Q: What is the target?

A: Cytochrome C554 from Alphaproteobacteria, possibly just one domain of it.

Q: Where is the site on these sequences?

Target: MKRVATAAAIAAVSIWAAGAASADPAAGREKAAMCQVCHGLDGIGKNPEVPHIAGESEIYLMAQLRAFRSGERQHQQMSIIAQSLSDEDIRDLADYYASIKFEVTVPDY

Starting nanobody (VHH): DVQLQESGGGLVQAGGSLRLSCAASGSTGRILLAGWWRQAPGKEREFVARIWGGGSTYLADSVKGRFTISIDSAENTLALQMNRLKPEDTAVYYCFAISGGLYWGQGTQVTVSS

In silico complex, binder last:
């Protein structure tokens, strides 16, 4: 009877939500240090030919990193960088950049 | 700027071992990610292995279980231990590092005779 109140098994069940195979945005933020020279840690591209990726769809970011890694999409630097990324790295980076909130101001015409 | 210099290449019999080293010099920060790439004659450069500065490694399927990558951050050196070498491992091996910028070594030749 009193062992129903010892939610120790429930505490173990609680970590099952943490055990879901999901991306880790904190790990992604640490890995993003290699990206920030071009994309910024805030996901804002640092020159005209580098896209902003802040808040971009996680599915899209993962697809593009995989495409660079496979050679389906080619770029002198991104193809090299992406080939060094494991599936875990891709998930973590995409989760991090997708988690960034941004605000848009539409010009008044 | 960072300069990368590979060493440890050479001729080895199939089944043998080699250890490649890559030394970093110049204006370096911490190495965030470092790796090895190779290019066989007439082929495109291909990824071999990389290591994050925190020690997490990732290796190409073709070298898993045979190659080990490591980094000595105190010495700013990168190593590739290559065991059970095969003739298809014959290539120029390039080190690659990210440390505030993207840097390449000049390559070292590895030749595996059958």
């Amino acid at each position: 009877m009193k062992r129903v109140a010892t939610a120790a098994a429930i505490a173990a069940v609680s970590i099952w939500a943490a055990g879901a195979a999901s991306a880790d945005p904190a790990a992604g933020r640490e890995k993003a240090a290699m990206c920030q020279v071009c994309h910024g840690l805030d996901g804002i591209g640092k020159n005209p030919e580098v896209p902003h990726i802040a808040g971009e769809s996680e599915i899209y970011l993962m697809a593009q990193l995989r495409a660079f890694r496979s050679g389906e999409r080619q770029h002198q630097q991104m193809s090299i960088i992406a080939q060094s990324l494991s599936d875990e790295d891709i998930r973590d980076l995409a989760d991090y950049y997708a988690s960034i909130k941004f605000e848009v101001t539409v010009p008044d015409y | 700027d960072v300069q990368l210099q590979e060493s440890g290449g050479g001729l080895v019999q199939a089944g043998g071992s080699l250890r490649l080293s890559c030394a970093a010099s110049g204006s370096t920060g911490r190495i965030l990610l470092a790796g090895w790439w190779r290019q066989a004659p007439g082929k495109e450069r291909e990824f071999v292995a990389r290591i994050w500065g925190g020690g997490s490694t990732y290796l190409a399927d073709s070298v898993k279980g045979r190659f080990t990558i490591s980094i000595d951050s105190a010495e700013n050196t990168l190593a590739l231990q290559m065991n059970r070498l095969k003739p298809e491992d014959t290539a120029v091996y390039y080190c690659f590092a990210i440390s505030g910028g993207l840097y390449w070594g000049q390559g070292t030749q590895v030749t595996v005779s059958s």

A: It is mostly helical, spanning the target's Glu30 to Val37 and Gln77 to Asp89, with Leu85 and Ser86 in a loop. Numbering is sequential along each chain, not an antibody scheme. All structures and binding outcomes here come from computation, not experiment. Each trial is compared with the template, the best design so far.

Q: What do p.Trp52Tyr and p.Tyr58Gln, both in the nanobody's CDR2, do in trial 1?

A: The pair ranks far worse. In the template, Trp52 lies against the target's Lys31, Met34 and Asp89, hydrogen-bonding to the last, while Tyr58 covers its Ser84, Leu85 and Ser86. The variant has no reliable pose, so neither substitution can be blamed alone.

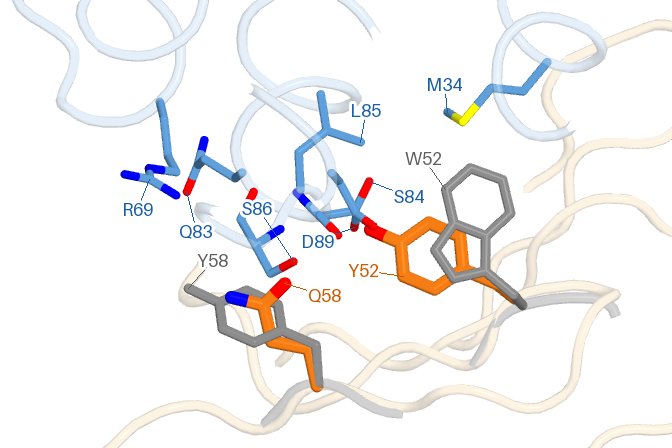
The p.Trp52Tyr and p.Tyr58Gln variant overlaid on the template near target Met34, Ser84 and Asp89, with old side chains gray, new ones orange and target residues blue. Only one of the repeated predictions is pictured each time, with dashes for its possible hydrogen bonds; some don't hold up in repeat predictions, and the text doesn't count them.

Q: Trial 2 combines p.Leu33Ile in CDR1 with p.Trp52Lys. How does it fare?

A: It is predicted to bind far worse, and its placement is uncertain. Both original residues touch the target's Met34. Branching near the backbone may fit poorly at 33, or the new lysine may be repelled by the target's Lys31.

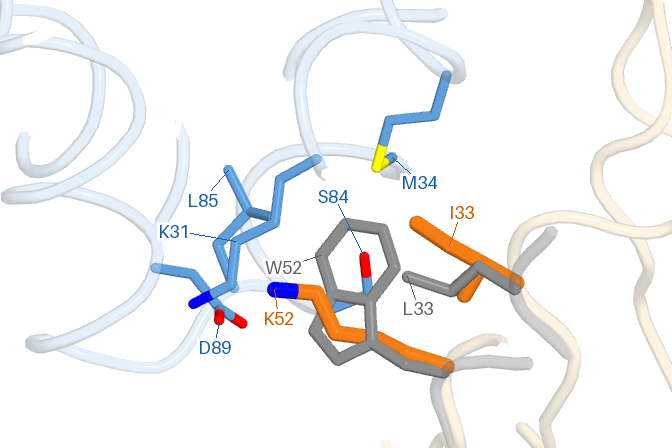
Overlay of p.Leu33Ile and p.Trp52Lys near target Lys31 and Met34.

Q: And trial 3, p.Leu32His with p.Leu33Arg?

A: Far worse in rank, with no dependable pose. These CDR1 leucines rest on the target's Ala33 and Met34 respectively, a nonpolar patch where a charged arginine could be costly.

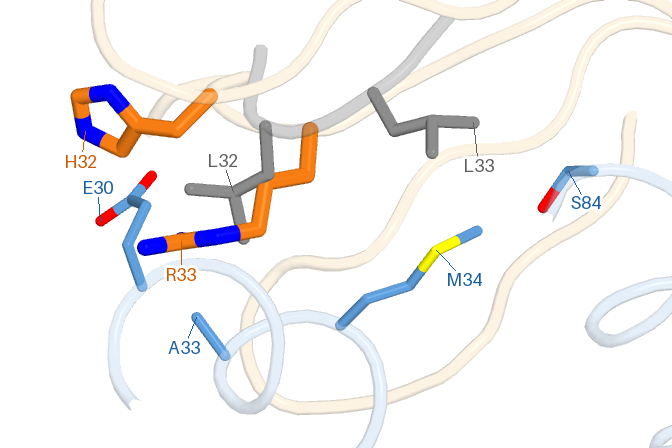
Close-up of p.Leu32His and p.Leu33Arg with target Ala33 and Met34.

Q: What about p.Arg50Asn and p.Tyr58Trp in trial 4?

A: They rank far worse. Arg50, in CDR2, packs against the target's Ser84, hydrogen-bonds to its backbone and forms a salt bridge with Asp89. Short, neutral asparagine cannot make that bridge, which may explain why no clear pose emerges, though the bulkier Trp58 could contribute.

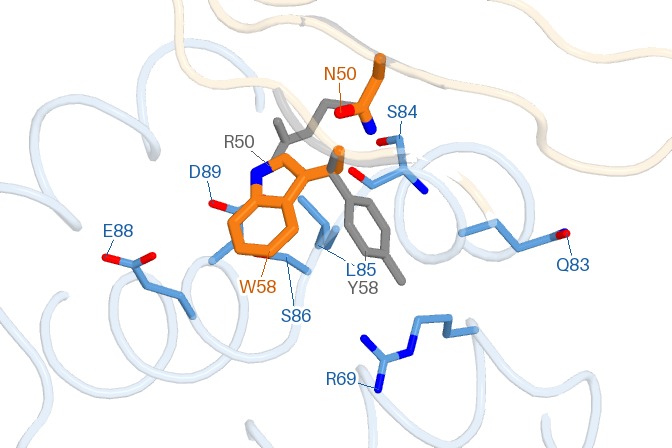
Overlay of p.Arg50Asn and p.Tyr58Trp near target Ser84 and Asp89.

Q: Trial 5 pairs p.Leu33Ile with p.Arg50Tyr. What follows?

A: Predicted binding is far worse, and the pose is unresolved. Tyrosine can donate a hydrogen bond but offers the target's Asp89 no charge, while isoleucine reshapes the side chain facing Met34.

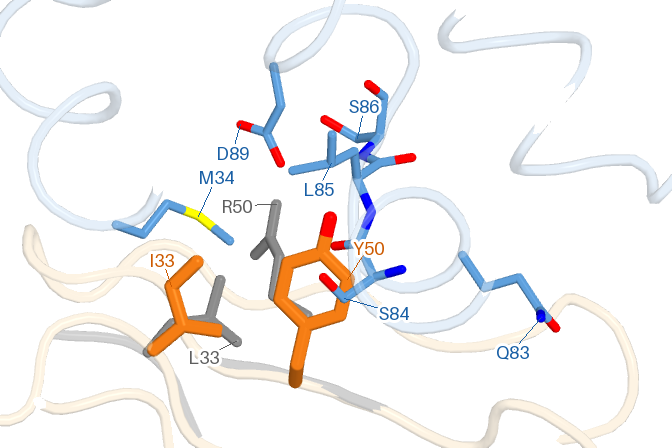
Overlay of p.Leu33Ile and p.Arg50Tyr near target Met34 and Asp89.

Q: How do p.Arg50Trp and p.Tyr58His do in trial 6?

A: They rank far worse, without a trustworthy pose. Both positions meet the target's Ser84 in the template, and a rigid indole at 50 probably cannot mimic arginine's flexible, charged reach.

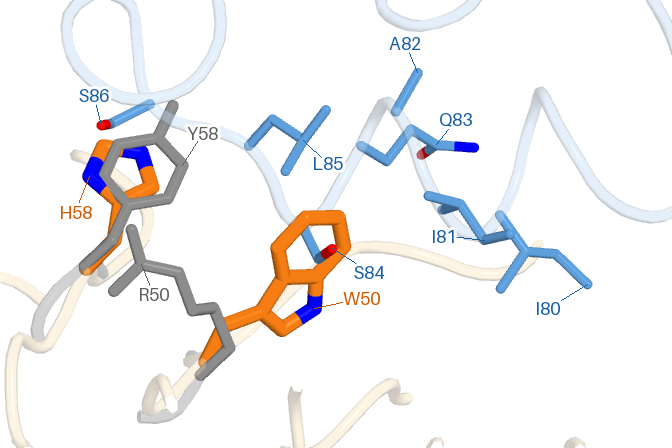
Overlay of p.Arg50Trp and p.Tyr58His near target Gln83 to Ser86.

Q: And p.Leu33Tyr with p.Arg50Phe, in trial 7?

A: This variant is predicted to bind far worse and cannot be placed reliably. Phenylalanine has no polar group for the target's Ser84 or Asp89, and tyrosine may crowd its Met34.

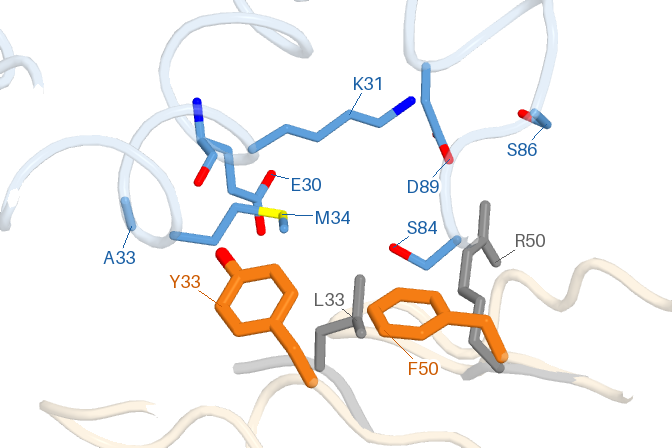
Overlay of p.Leu33Tyr and p.Arg50Phe near target Met34, Ser84 and Asp89.

Q: Trial 8 joins p.Arg50Ile to p.Phe96Val in CDR3. The result?

A: It ranks far worse, with the pose in doubt. Phe96 has no lasting target contact, so losing Arg50's polar bonds is the likelier cause, though a smaller residue at 96 might unsettle the nanobody itself.

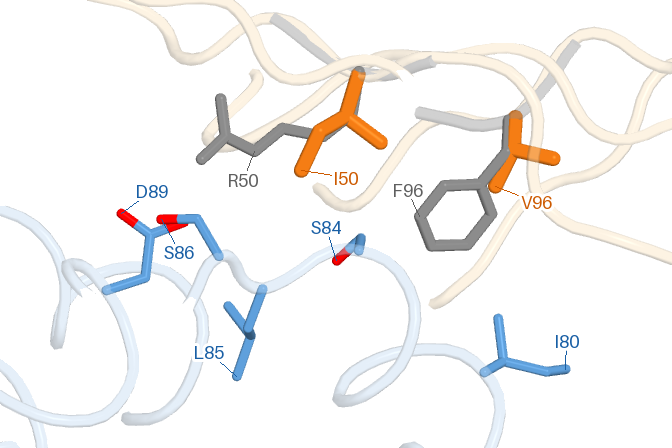
Overlay of p.Arg50Ile and p.Phe96Val near target Ile80, Ser84 and Asp89.

Q: What does p.Leu33Thr do alone in trial 9?

A: It ranks worse, so the starting design remains the template. Leucine packs against the target's Met34, whereas the shorter, more polar threonine only grazes it. Nonpolar reach seems to matter here.

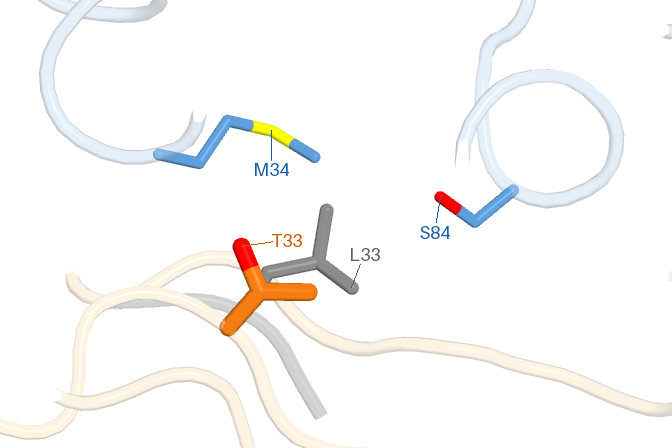
Close-up of p.Leu33Thr with target Met34 and Ser84.

Q: Trial 10 brings p.Leu32His and p.Leu33Met. How do they compare?

A: They are predicted to bind better, and both enter the template. The pose shifts: His32 keeps the target's Ala33 and adds Met34, while Met33 keeps Met34 and reaches Ser84. A flat ring and a flexible nonpolar chain may fit this patch more closely, though their shares are inseparable. Histidine's return also points toward Arg33 as the problem in trial 3.

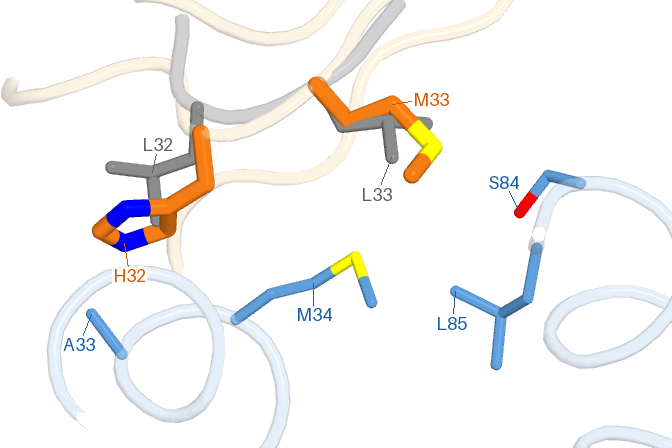
Close-up of p.Leu32His and p.Leu33Met with target Ala33, Met34 and Ser84.

Q: What comes of p.Met33Thr with CDR3's p.Leu102Tyr in trial 11?

A: The design ranks worse. In a shifted pose, Tyr102 trades leucine's contact with the target's Ile80 for Val37, Ile81 and a hydrogen bond to the Met34 backbone. The nanobody's Phe47 gains a backbone hydrogen bond to Gln83, and its Phe96 meets Ile81. However, Thr33 loses Ser84 and scarcely reaches Met34, which His32 also leaves. Those losses apparently outweigh the gains.

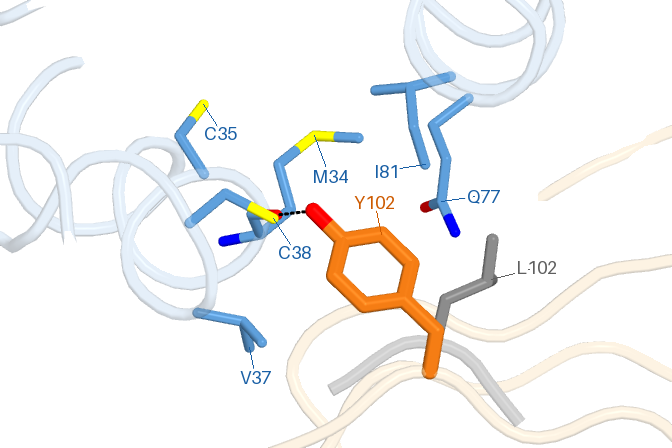
Overlay of p.Leu102Tyr near target Met34, Val37 and Ile81.

Q: And trial 12, p.Met33Asn with p.Tyr58Thr?

A: Predicted binding is far worse, with no settled pose. Smaller polar residues plausibly leave gaps where Met33 covers the target's Met34 and Tyr58 covers Ser84 to Ser86.

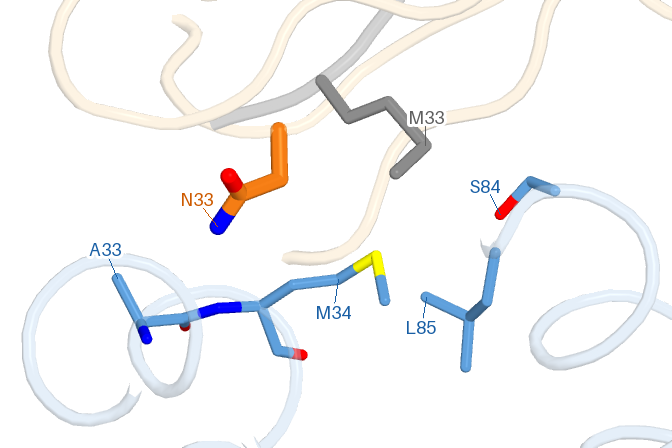
Close-up of p.Met33Asn with target Met34 and Ser84.

Q: Trial 13 is p.Tyr58Phe alone. What happens?

A: It ranks about the same and is not kept. Phenylalanine lies on the same target residues, Ser84, Leu85 and Ser86, suggesting that the ring does the work and the hydroxyl is dispensable.

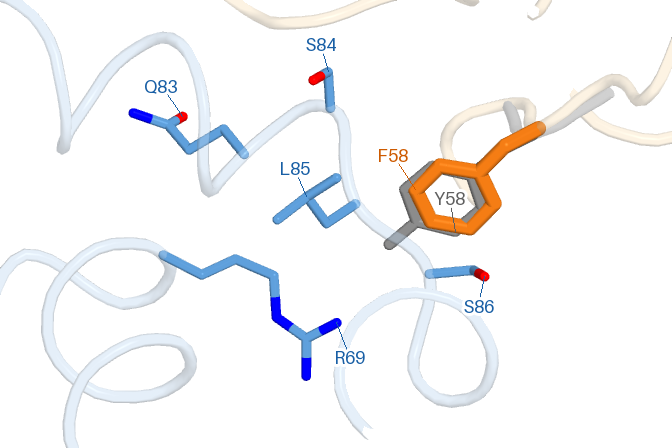
Close-up of p.Tyr58Phe with target Ser84, Leu85 and Ser86.

Q: What about p.Gly100Asn in CDR3, in trial 14?

A: Predicted binding is essentially unchanged, and the template stays. The pose moves, but asparagine, like glycine, only brushes the target's Val37.

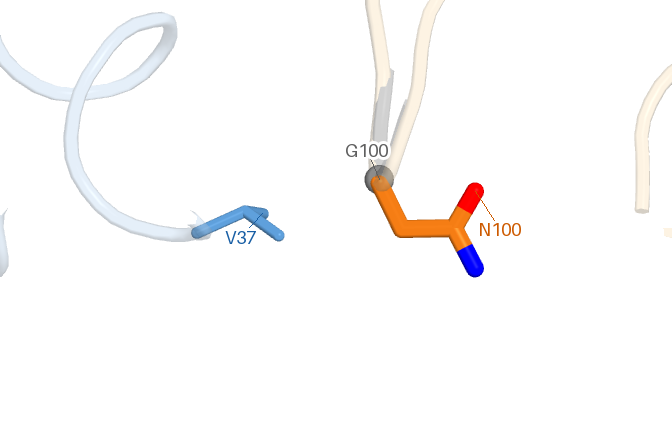
Close-up of p.Gly100Asn with target Val37.

Q: How does p.Trp52Met fare in trial 15?

A: It ranks far better and is carried forward. Met52 still packs on the target's Lys31 and Met34 but gives up Asp89, hydrogen bond included. As the pose shifts, the framework's Trp37 moves from the target's Gln83 to Ser84, its Phe47 gains a backbone hydrogen bond to Gln83, and CDR3's Ile98 reaches Ile81. Meanwhile, Met33 leaves Ser84 and Leu102 leaves Ile80. The slimmer, flexible side chain may let the whole nanobody seat more comfortably.

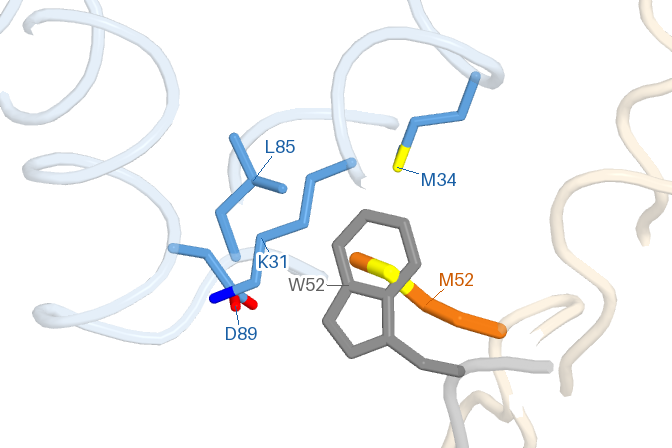
Close-up of p.Trp52Met with target Lys31, Met34 and Asp89.

Q: Trial 16 combines p.Met52Trp with p.Ser56Asn in CDR2. What is the outcome?

A: It is predicted to bind far worse. Tryptophan touches the target's Asp89 again, Met33 regains Ser84 and Trp37 returns to Gln83, while the Phe47 hydrogen bond and Ile98's contact with Ile81 disappear. Neither residue at 56 holds a steady contact, so tryptophan is the likely cause.

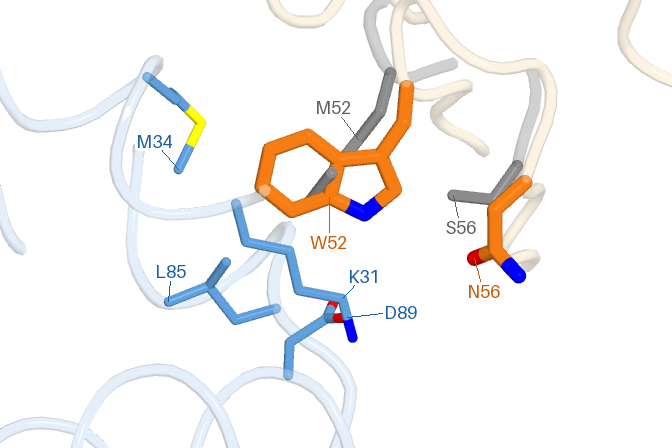
Close-up of p.Met52Trp and p.Ser56Asn with target Lys31, Met34 and Asp89.

Q: And p.Arg50Thr with CDR3's p.Ser99Tyr, in trial 17?

A: They rank far worse, leaving no credible pose. Ser99 only skims the target's Val37, whereas threonine at 50 forfeits the salt bridge to Asp89, probably the greater disruption.

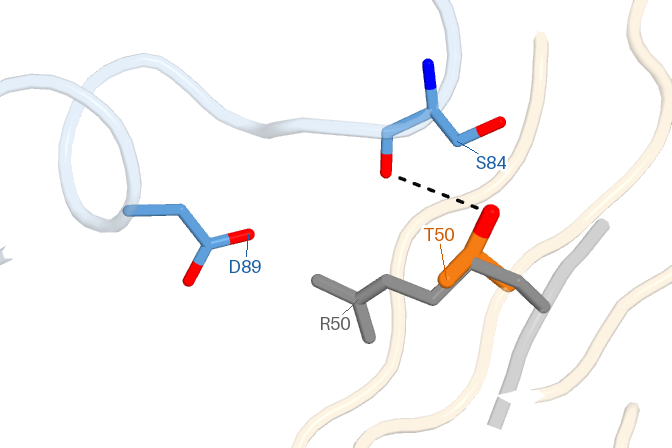
Close-up of p.Arg50Thr with target Ser84 and Asp89.

Q: Trial 18 pairs p.Arg50Thr with p.Gly101Ala in CDR3. How does that go?

A: Far worse in rank, and the pose is again uncertain. Gly101 is also marginal to the target's Val37. The same result with a different partner strengthens the case that Arg50 matters.

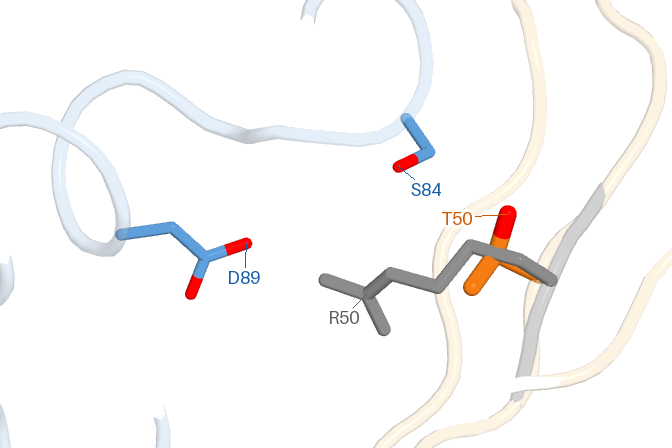
Overlay of p.Arg50Thr near target Ser84 and Asp89.

Q: What do CDR1's p.Thr28Gly and p.Gly100Asn do in trial 19?

A: They are predicted to bind better, and both are kept. Position 28 has no steady target contact before or after, and 100 still just brushes Val37, so their own contacts do not explain it. Elsewhere, the nanobody's His32 gains a hydrogen bond to the target's Gln36, and its Trp37 one to Gln83. Glycine may let CDR1 adjust, but Asn100 was neutral only on an earlier template, so the credit remains shared.

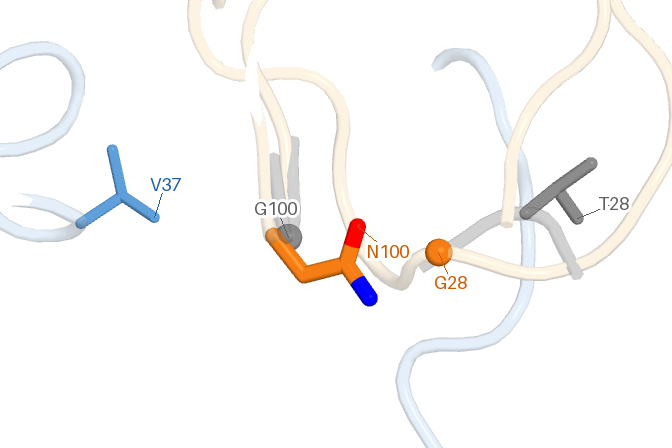
Overlay of p.Thr28Gly and p.Gly100Asn near target Val37.

Q: Which design is best overall?

A: The one from trial 19, carrying p.Thr28Gly, p.Leu32His, p.Leu33Met, p.Trp52Met and p.Gly100Asn. It ranks far better than the start, and its modelled interface is confident.

Final sequence: DVQLQESGGGLVQAGGSLRLSCAASGSGGRIHMAGWWRQAPGKEREFVARIMGGGSTYLADSVKGRFTISIDSAENTLALQMNRLKPEDTAVYYCFAISNGLYWGQGTQVTVSS

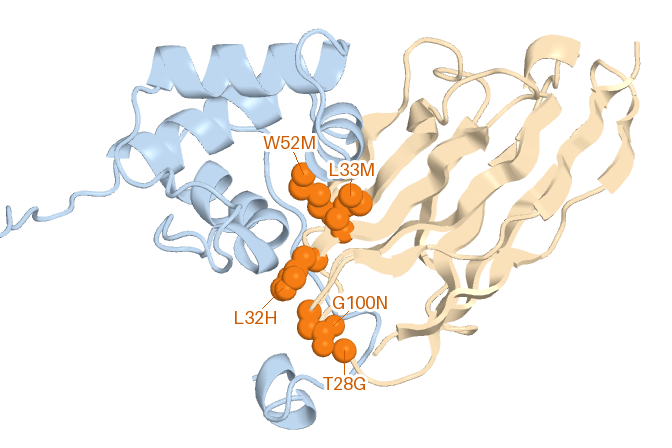
The final complex, with the target pale blue, the nanobody pale orange and the changed side chains as orange spheres.

Q: What does this target want from a binder?

A: The predictions favor nonpolar cover for the target's Met34, from flexible methionines at binder positions 33 and 52, helped by Ile98 and by His32, which also hydrogen-bonds to Gln36. They favor Arg50 for the target's Ser84 backbone and Asp89, and tyrosine or phenylalanine at 58 over Ser84 to Ser86. The framework's Trp37, Phe47 and Trp104, never varied, join Ile98 and Leu102 along the target helix from Gln77 to Ser84.

The predictions disfavor short polar residues at 33, and tryptophan at 52 despite its extra contact. They also argue against replacing Arg50: every variant without it ranks far worse, although each carries a second substitution.